Scientist: How can a binder cover the nonpolar side chains of a mostly helical surface while also satisfying the amides and charges among them? That is the problem posed by this site on the ribosomal processing cysteine protease Prp, from Lachnospiraceae.

The target sequence is: MIRVTVTKHHGTYTQLVCDGHAGFAEYGSDIVCAACSMLILNTINGLDAITHTKMDVQSEESGHIEVTFREELNDREMVLLDAMILGLTQVRKEYGNSYLKFYIKEV

The starting minibinder, of 83 residues, is: SDFEEIANFLAEQLLDDPKILFGQLVSLRALVQLARQKDPNISEKVEKKLDEKIKEVLEVADDPEAIKEIKKEVKEIVKELNQ

Folding the sequences together gives this model.
Amino acid sequence: MIRVTVTKHHGTYTQLVCDGHAGFAEYGSDIVCAACSMLILNTINGLDAITHTKMDVQSEESGHIEVTFREELNDREMVLLDAMILGLTQVRKEYGNSYLKFYIKEV
Amino acid sequence: SDFEEIANFLAEQLLDDPKILFGQLVSLRALVQLARQKDPNISEKVEKKLDEKIKEVLEVADDPEAIKEIKKEVKEIVKELNQ
């Protein structure tokens, strides 16, 4: 199971926290859990490679990932994160909460 | 557009592992859905084709050659978004 928390402030995302098992191939062989992890990693890769986003990423072998955005996100960065949120929401809707716990915090 | 650039980037990153590929396709479908919400001129054909490929990965996860074929087809589907 994957736990994802996204923090918003005044309409833009400021933090992303993901907890799961180390190594995505090790998530109990469950394709759904792997999909959630890949959505998050694809988004982080896109923010790094496409938008060169100013962010602090901490990644642990346990599967804990923490991303803090140092500056307010621009429109392109928001597209990447909005797409991630939509994908996670669809996975939760299609397969239920037993694979993914997803929280959005407004501060 | 930003959606086309991002979709093409993600499509070049597709992997042969069916667990990883499934997640990558869900990510692509979500991106296309978001693009259509913001631009109603974008056809629903790409999204529907991606939805079909997501279901196919689940059906053929144990067949490496079928997985490779799905990967090739997805790259072609994403090119349709550039039209």

Colleague: All the structures and outcomes we discuss come from computation, and none is measured. Each candidate makes substitutions in the best binder so far, the incumbent.

Scientist: In binder helix 2, R29 forms a salt bridge with target E94. What does R29E do?

Colleague: Predicted binding is greatly reduced, and no reliable binding mode emerges. Reversing the charge probably turns attraction to target E94 into repulsion.

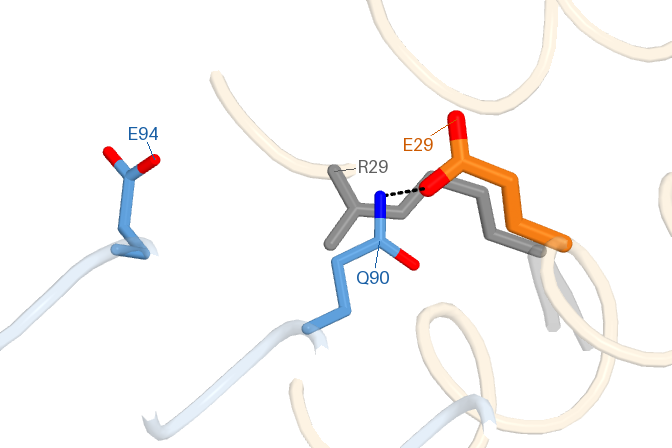
R29E is shown near target Q90 and E94, with the old side chain gray, the new one orange and target residues blue. Only one of the repeated predictions is pictured each time, with dashes for its possible hydrogen bonds; some don't hold up in repeat predictions, and the text doesn't count them.

Scientist: E5, in helix 1, has a salt bridge to target R76. What about E5T?

Colleague: It ranks worse, and its placement on the target is uncertain. Threonine is short and neutral, so it presumably cannot replace the ion pair.

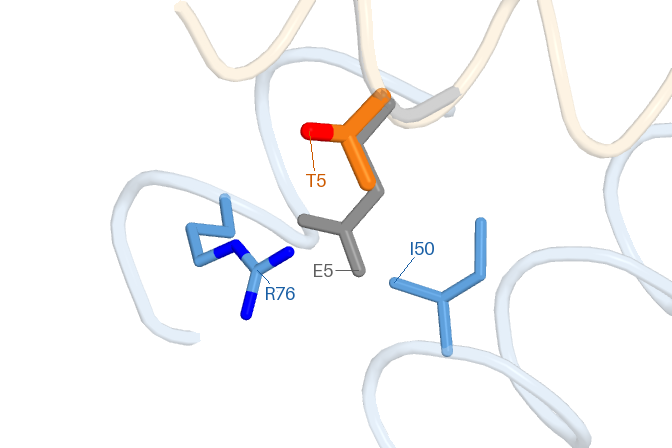
E5T is shown with target I50 and R76.

Scientist: K19, in helix 2, only grazes target S29, I31 and A34. How does K19T fare?

Colleague: Predicted binding is greatly improved, and this becomes the incumbent. T19 rests against target S29 and I31. Binder V26 takes over contact with target A35 from binder F22, while binder L31 loses its packing against target A83. A compact, branched residue may fit this loop edge better than a long, flexible lysine.

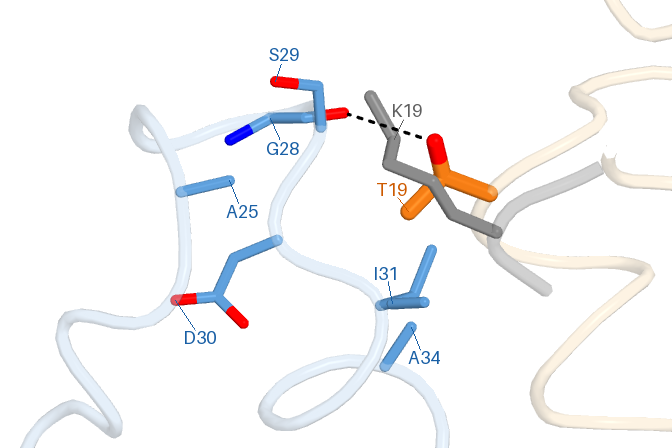
K19T appears beside target G28, S29, D30, I31 and A34.

Scientist: F22, also in helix 2, lies against target I31. What if F22Y adds a hydroxyl?

Colleague: The candidate ranks far worse. Y22 keeps that contact and even forms a hydrogen bond to target Y95, so the contacts don't explain the result. Perhaps stripping water from the hydroxyl costs more than the bond repays.

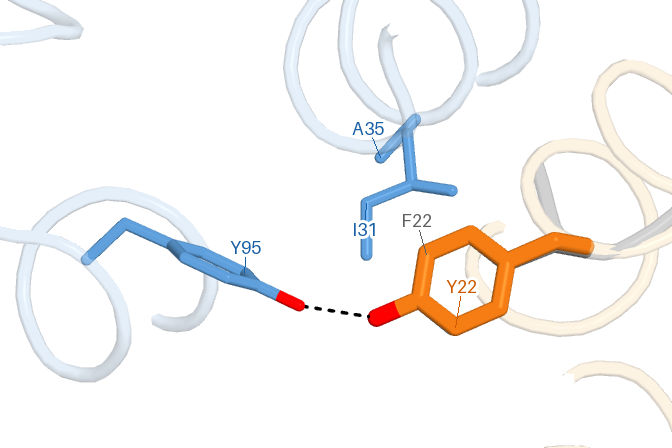
F22Y is drawn with target I31, A35 and Y95.

Scientist: Further along that helix, S27 touches target L39 and N42, hydrogen bonding to the latter. And S27A?

Colleague: It is inferior by the score. Alanine retains only the contact with target L39, which suggests that the serine hydroxyl is a useful partner for the asparagine.

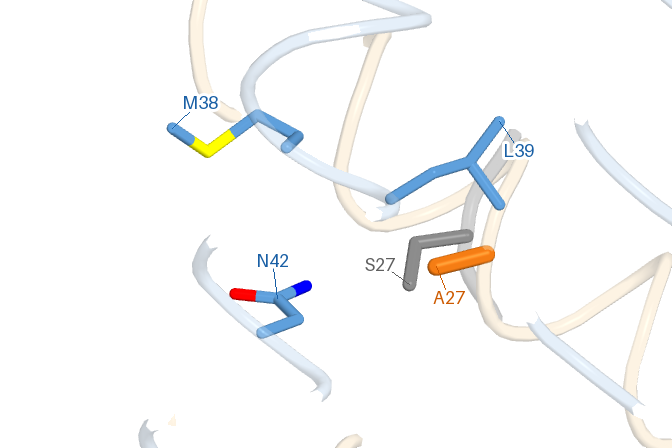
S27A is shown with target M38, L39 and N42.

Scientist: G23, in helix 2, has marginal contact with target A34, A35 and M38. What happens with G23I?

Colleague: Predicted binding is sharply reduced, with no dependable pose. Glycine probably lets the helices approach closely, leaving no room for isoleucine.

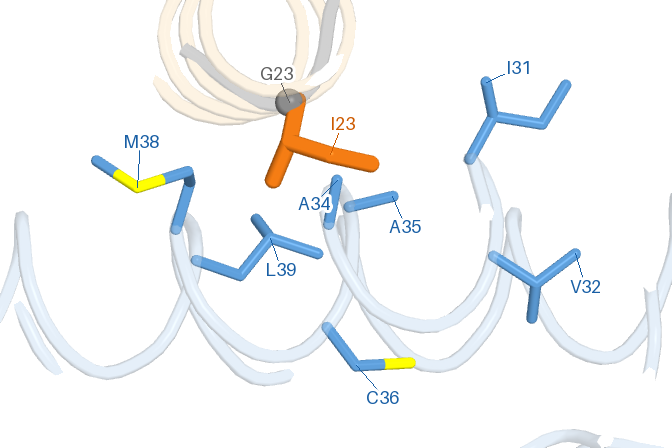
G23I is laid onto the earlier design's pose, near target A34, A35 and M38.

Scientist: Q13, in helix 1, has no lasting target contact. How does Q13I compare?

Colleague: It ranks far worse. Isoleucine just brushes target N42 and N45. A hydrocarbon may be a poor neighbor for those amides, though such faint contact hardly explains so large a loss.

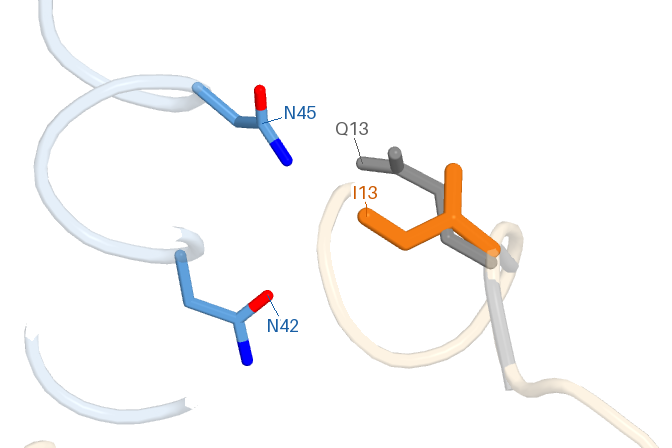
Q13I appears with target N42 and N45.

Scientist: Q24, in helix 2, leans on target M38. What comes of Q24K?

Colleague: It is far inferior by the score, and the complex cannot be placed with confidence. A likely cost is partly burying a charge against methionine.

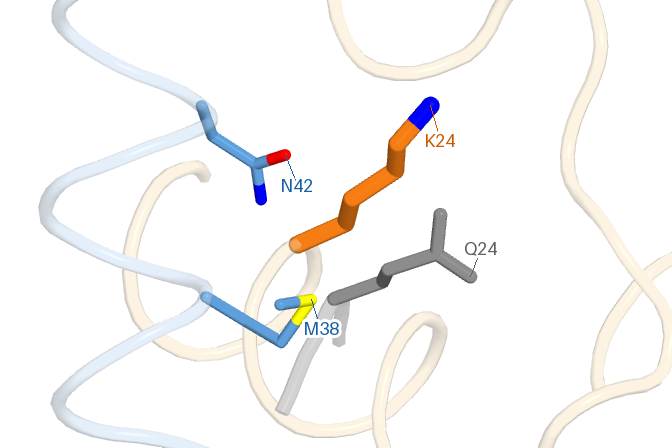
Q24K is drawn beside target M38 and N42.

Scientist: What about F22M, replacing the ring that meets target I31?

Colleague: Predicted binding is strongly reduced. M22 still meets that residue, but other contacts shift. Binder T19 and A30 gain target A34 and L86, respectively, while binder I6, V26 and S27 lose target I50, A35 and L39. The rigid ring may help set the whole binder's position.

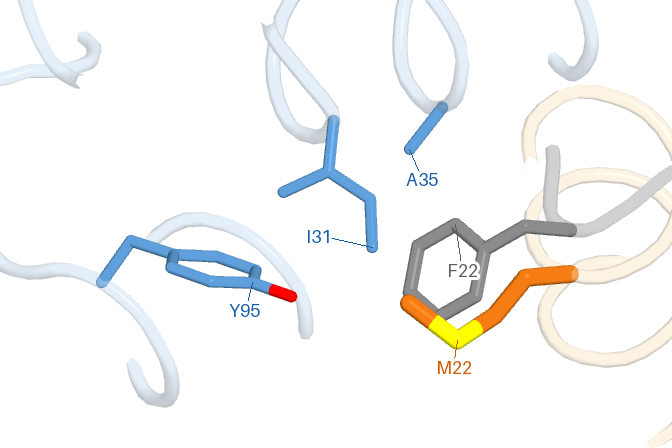
F22M is shown with target I31, A35 and Y95.

Scientist: Q33, in helix 2, hydrogen bonds to target Q90. How does Q33K do?

Colleague: It ranks far worse. Lysine touches target Q90 without the hydrogen bond, and binder S27 loses its packing against target N42. A neutral amide seems the better partner here.

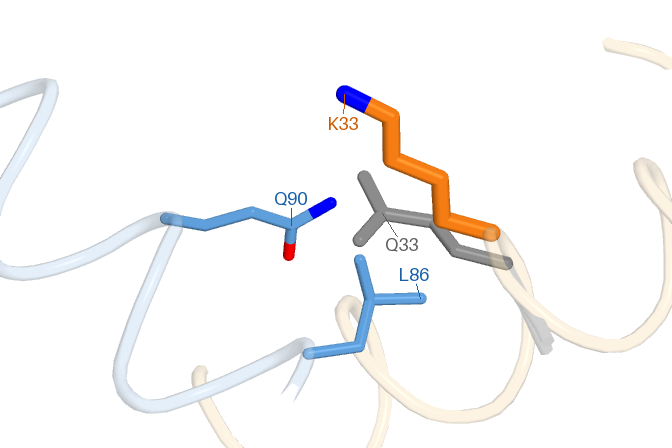
Q33K appears near target L86 and Q90.

Scientist: And F22V, at the position facing target I31?

Colleague: Predicted binding is greatly reduced, and no convincing arrangement appears. Valine is probably too short to fill the space the ring occupies.

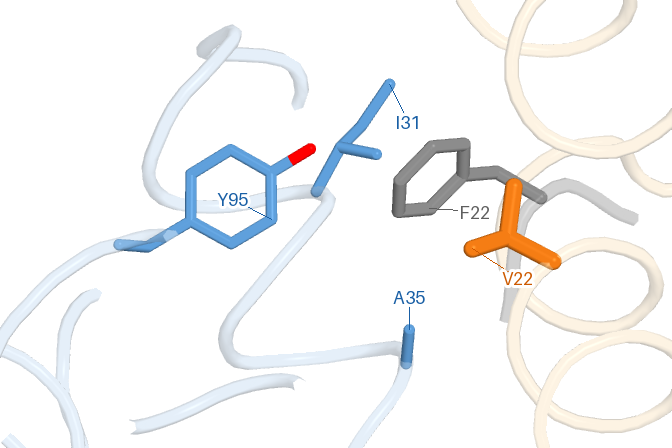
F22V is drawn with target I31, A35 and Y95.

Scientist: L10, in helix 1, contacts target N42. In helix 3, D51 has no stable target contact and L58 touches target I31. What does L10W+D51S+L58N give?

Colleague: It ranks better, so all three join K19T in the incumbent. W10 lies against target N42 and L80 and hydrogen bonds to that asparagine's backbone. Binder S51 remains unengaged, N58 only skims target I31, and binder Q13 gains a hydrogen bond to target N45. Tryptophan's broad ring and NH donor plausibly suit this mixed surface, but no single substitution can take the credit.

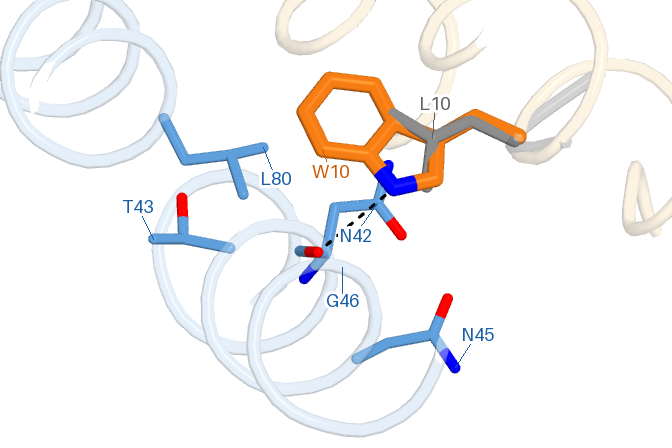
L10W is shown with target N42, N45, G46 and L80.

Scientist: E59, in helix 3, makes no persistent contact with the target. What is the effect of E59K?

Colleague: Predicted binding is essentially unchanged, and the incumbent stays. Lysine finds no steady partner either, which probably explains why this charge reversal is tolerated.

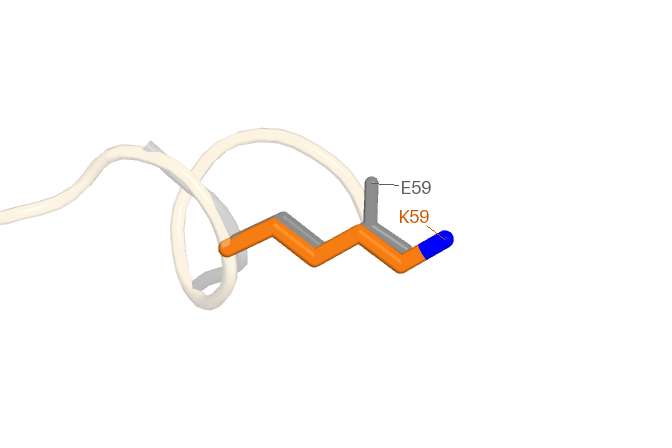
E59K is shown with no target residue close enough to draw.

Scientist: In helix 1, F3 touches target V79, and F9 covers target N45, A49 and I50. Binder F22 meets target I31. What about F3Y+F9N+F22H?

Colleague: That candidate is far inferior by the score. Y3 and H22 keep their positions' contacts, but N9 holds only target I50. Lost coverage at binder position 9 or added polarity at 22 could be responsible, though this candidate cannot separate the three changes.

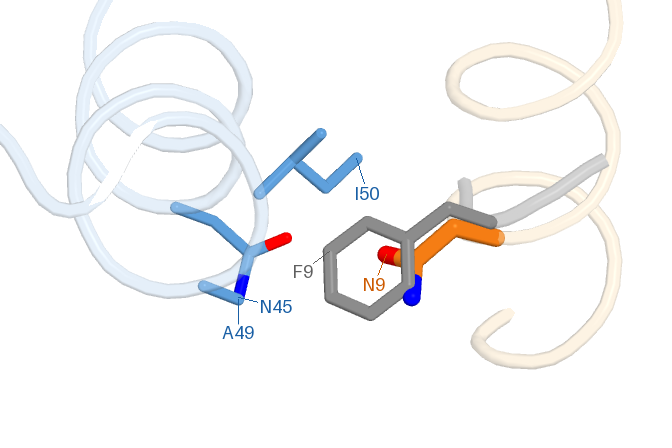
F9N appears with target N45, A49 and I50.

Scientist: Consider I20M+F22L+S27N, all in helix 2. I20 grazes target M38, F22 meets target I31, and S27 contacts target L39 and hydrogen bonds to target N42.

Colleague: It ranks worse. M20 settles against target M38 and L22 keeps target I31, but N27 retains only target L39. Binder F9, L15 and V26 gain target G46, M38 and G87, respectively, while binder T19 and V26 lose target S29 and A35. The missing hydrogen bond echoes S27A and may contribute, although its effect is not isolated.

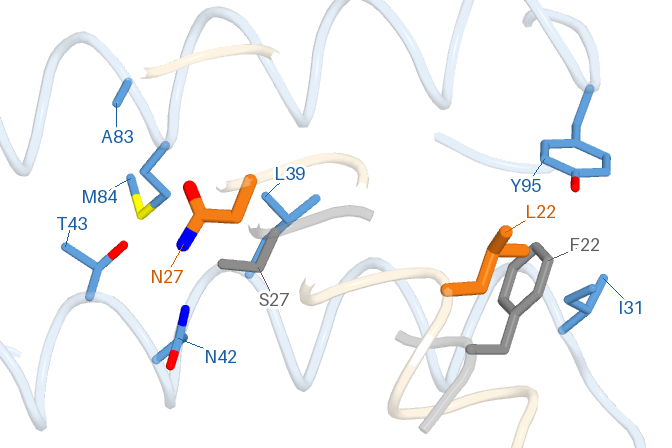
S27N and F22L are drawn with target residues including I31, L39, N42 and Y95.

Scientist: Binder N8, in helix 1, and Q83, in the terminal loop, lack steady target contacts, while W10 engages target N42 and L80. How does N8D+W10K+Q83S fare?

Colleague: Predicted binding is greatly reduced. Binder D8 and S83 stay unengaged, and K10 hydrogen bonds to target N42 but lacks the ring's packing. Binder F9 gains target G46, whereas binder Q13 loses its bond to target N45 and binder S27 its packing against target N42. Removing tryptophan is the likeliest cause, though the other substitutions may contribute.

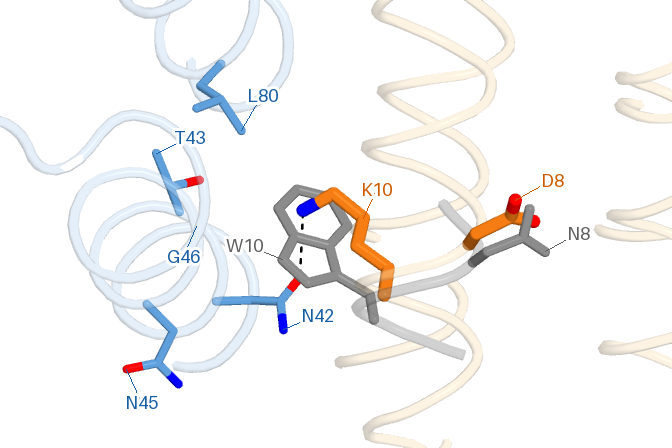
W10K and N8D are shown with target N42, N45, G46 and L80.

Scientist: What does F3Y do alone, where phenylalanine touches target V79?

Colleague: It ranks about the same and is not carried forward. Tyrosine keeps the contact, apparently with room for its hydroxyl. That points to F9N, F22H or both as the source of the loss in F3Y+F9N+F22H.

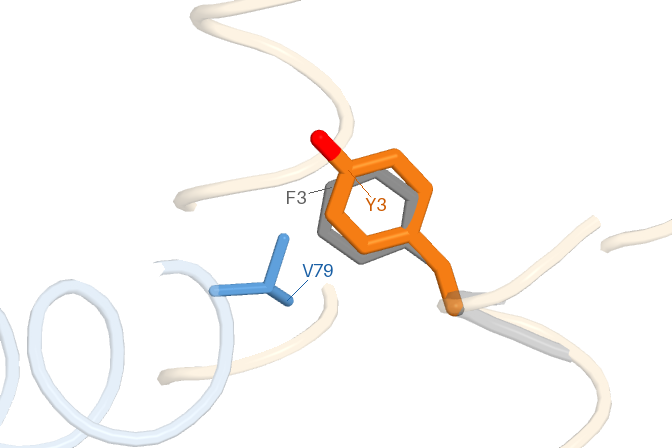
F3Y appears beside target V79.

Scientist: Binder L31, in helix 2, scarcely reaches target V79 and A83. What happens with L31F?

Colleague: It is superior by the score and becomes the incumbent. F31 sits against target L80 and A83, probably filling nonpolar space that leucine leaves open. The gain comes despite losses in helix 1: binder D2 and F3 no longer pack against target R76 and V79, respectively, and binder E5 loses its salt bridge.

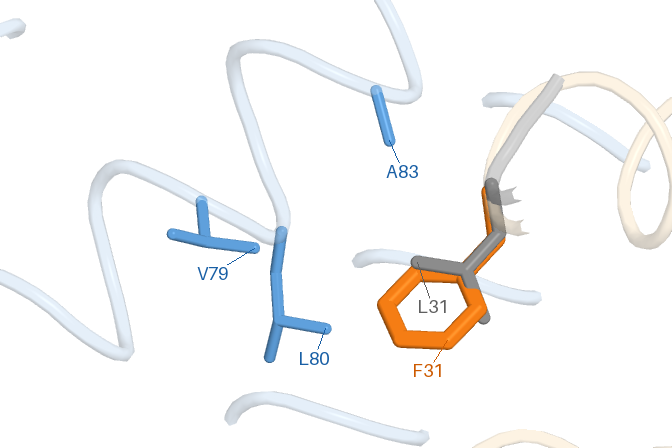
L31F is drawn with target V79, L80 and A83.

Scientist: Which design is best overall?

Colleague: The one carrying L10W+K19T+L31F+D51S+L58N. It ranks far better than the start, and its interface is predicted with confidence.

Its sequence is: SDFEEIANFWAEQLLDDPTILFGQLVSLRAFVQLARQKDPNISEKVEKKLSEKIKEVNEVADDPEAIKEIKKEVKEIVKELNQ

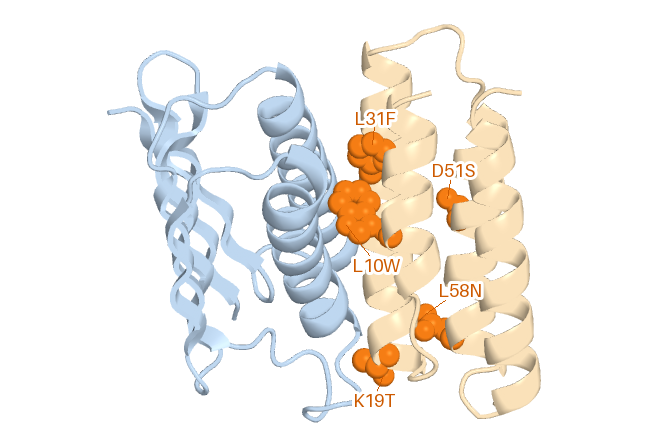
The whole final complex is shown with the target pale blue, the binder pale orange and side chains that differ from the start as orange spheres.

Scientist: So what does this target want from a binder?

Colleague: The predictions favor small residues where helix 2 comes close. These are binder T19, which in the final model hydrogen bonds to the backbone of target G28, binder G23, and binder S27, whose hydroxyl partners target N42. They favor phenylalanine at binder 22, against target I31, and at binder 31, against target L80 and A83. Binder V26 and L34 add nonpolar contact.

In helix 1, they favor F9 over target A49 and I50, and W10 across target N42 and L80, though both lessons come from combined substitutions. Glutamine is preferred to the alternatives tried at binder 13, 24 and 33. An acidic partner for target R76 also seems useful, and binder D2 keeps that salt bridge in the final model.

The predictions argue against bulk at binder 23, negative charge at 29, lysine at 24 or 33, isoleucine at 13, and replacing F22, even with a residue as similar as tyrosine.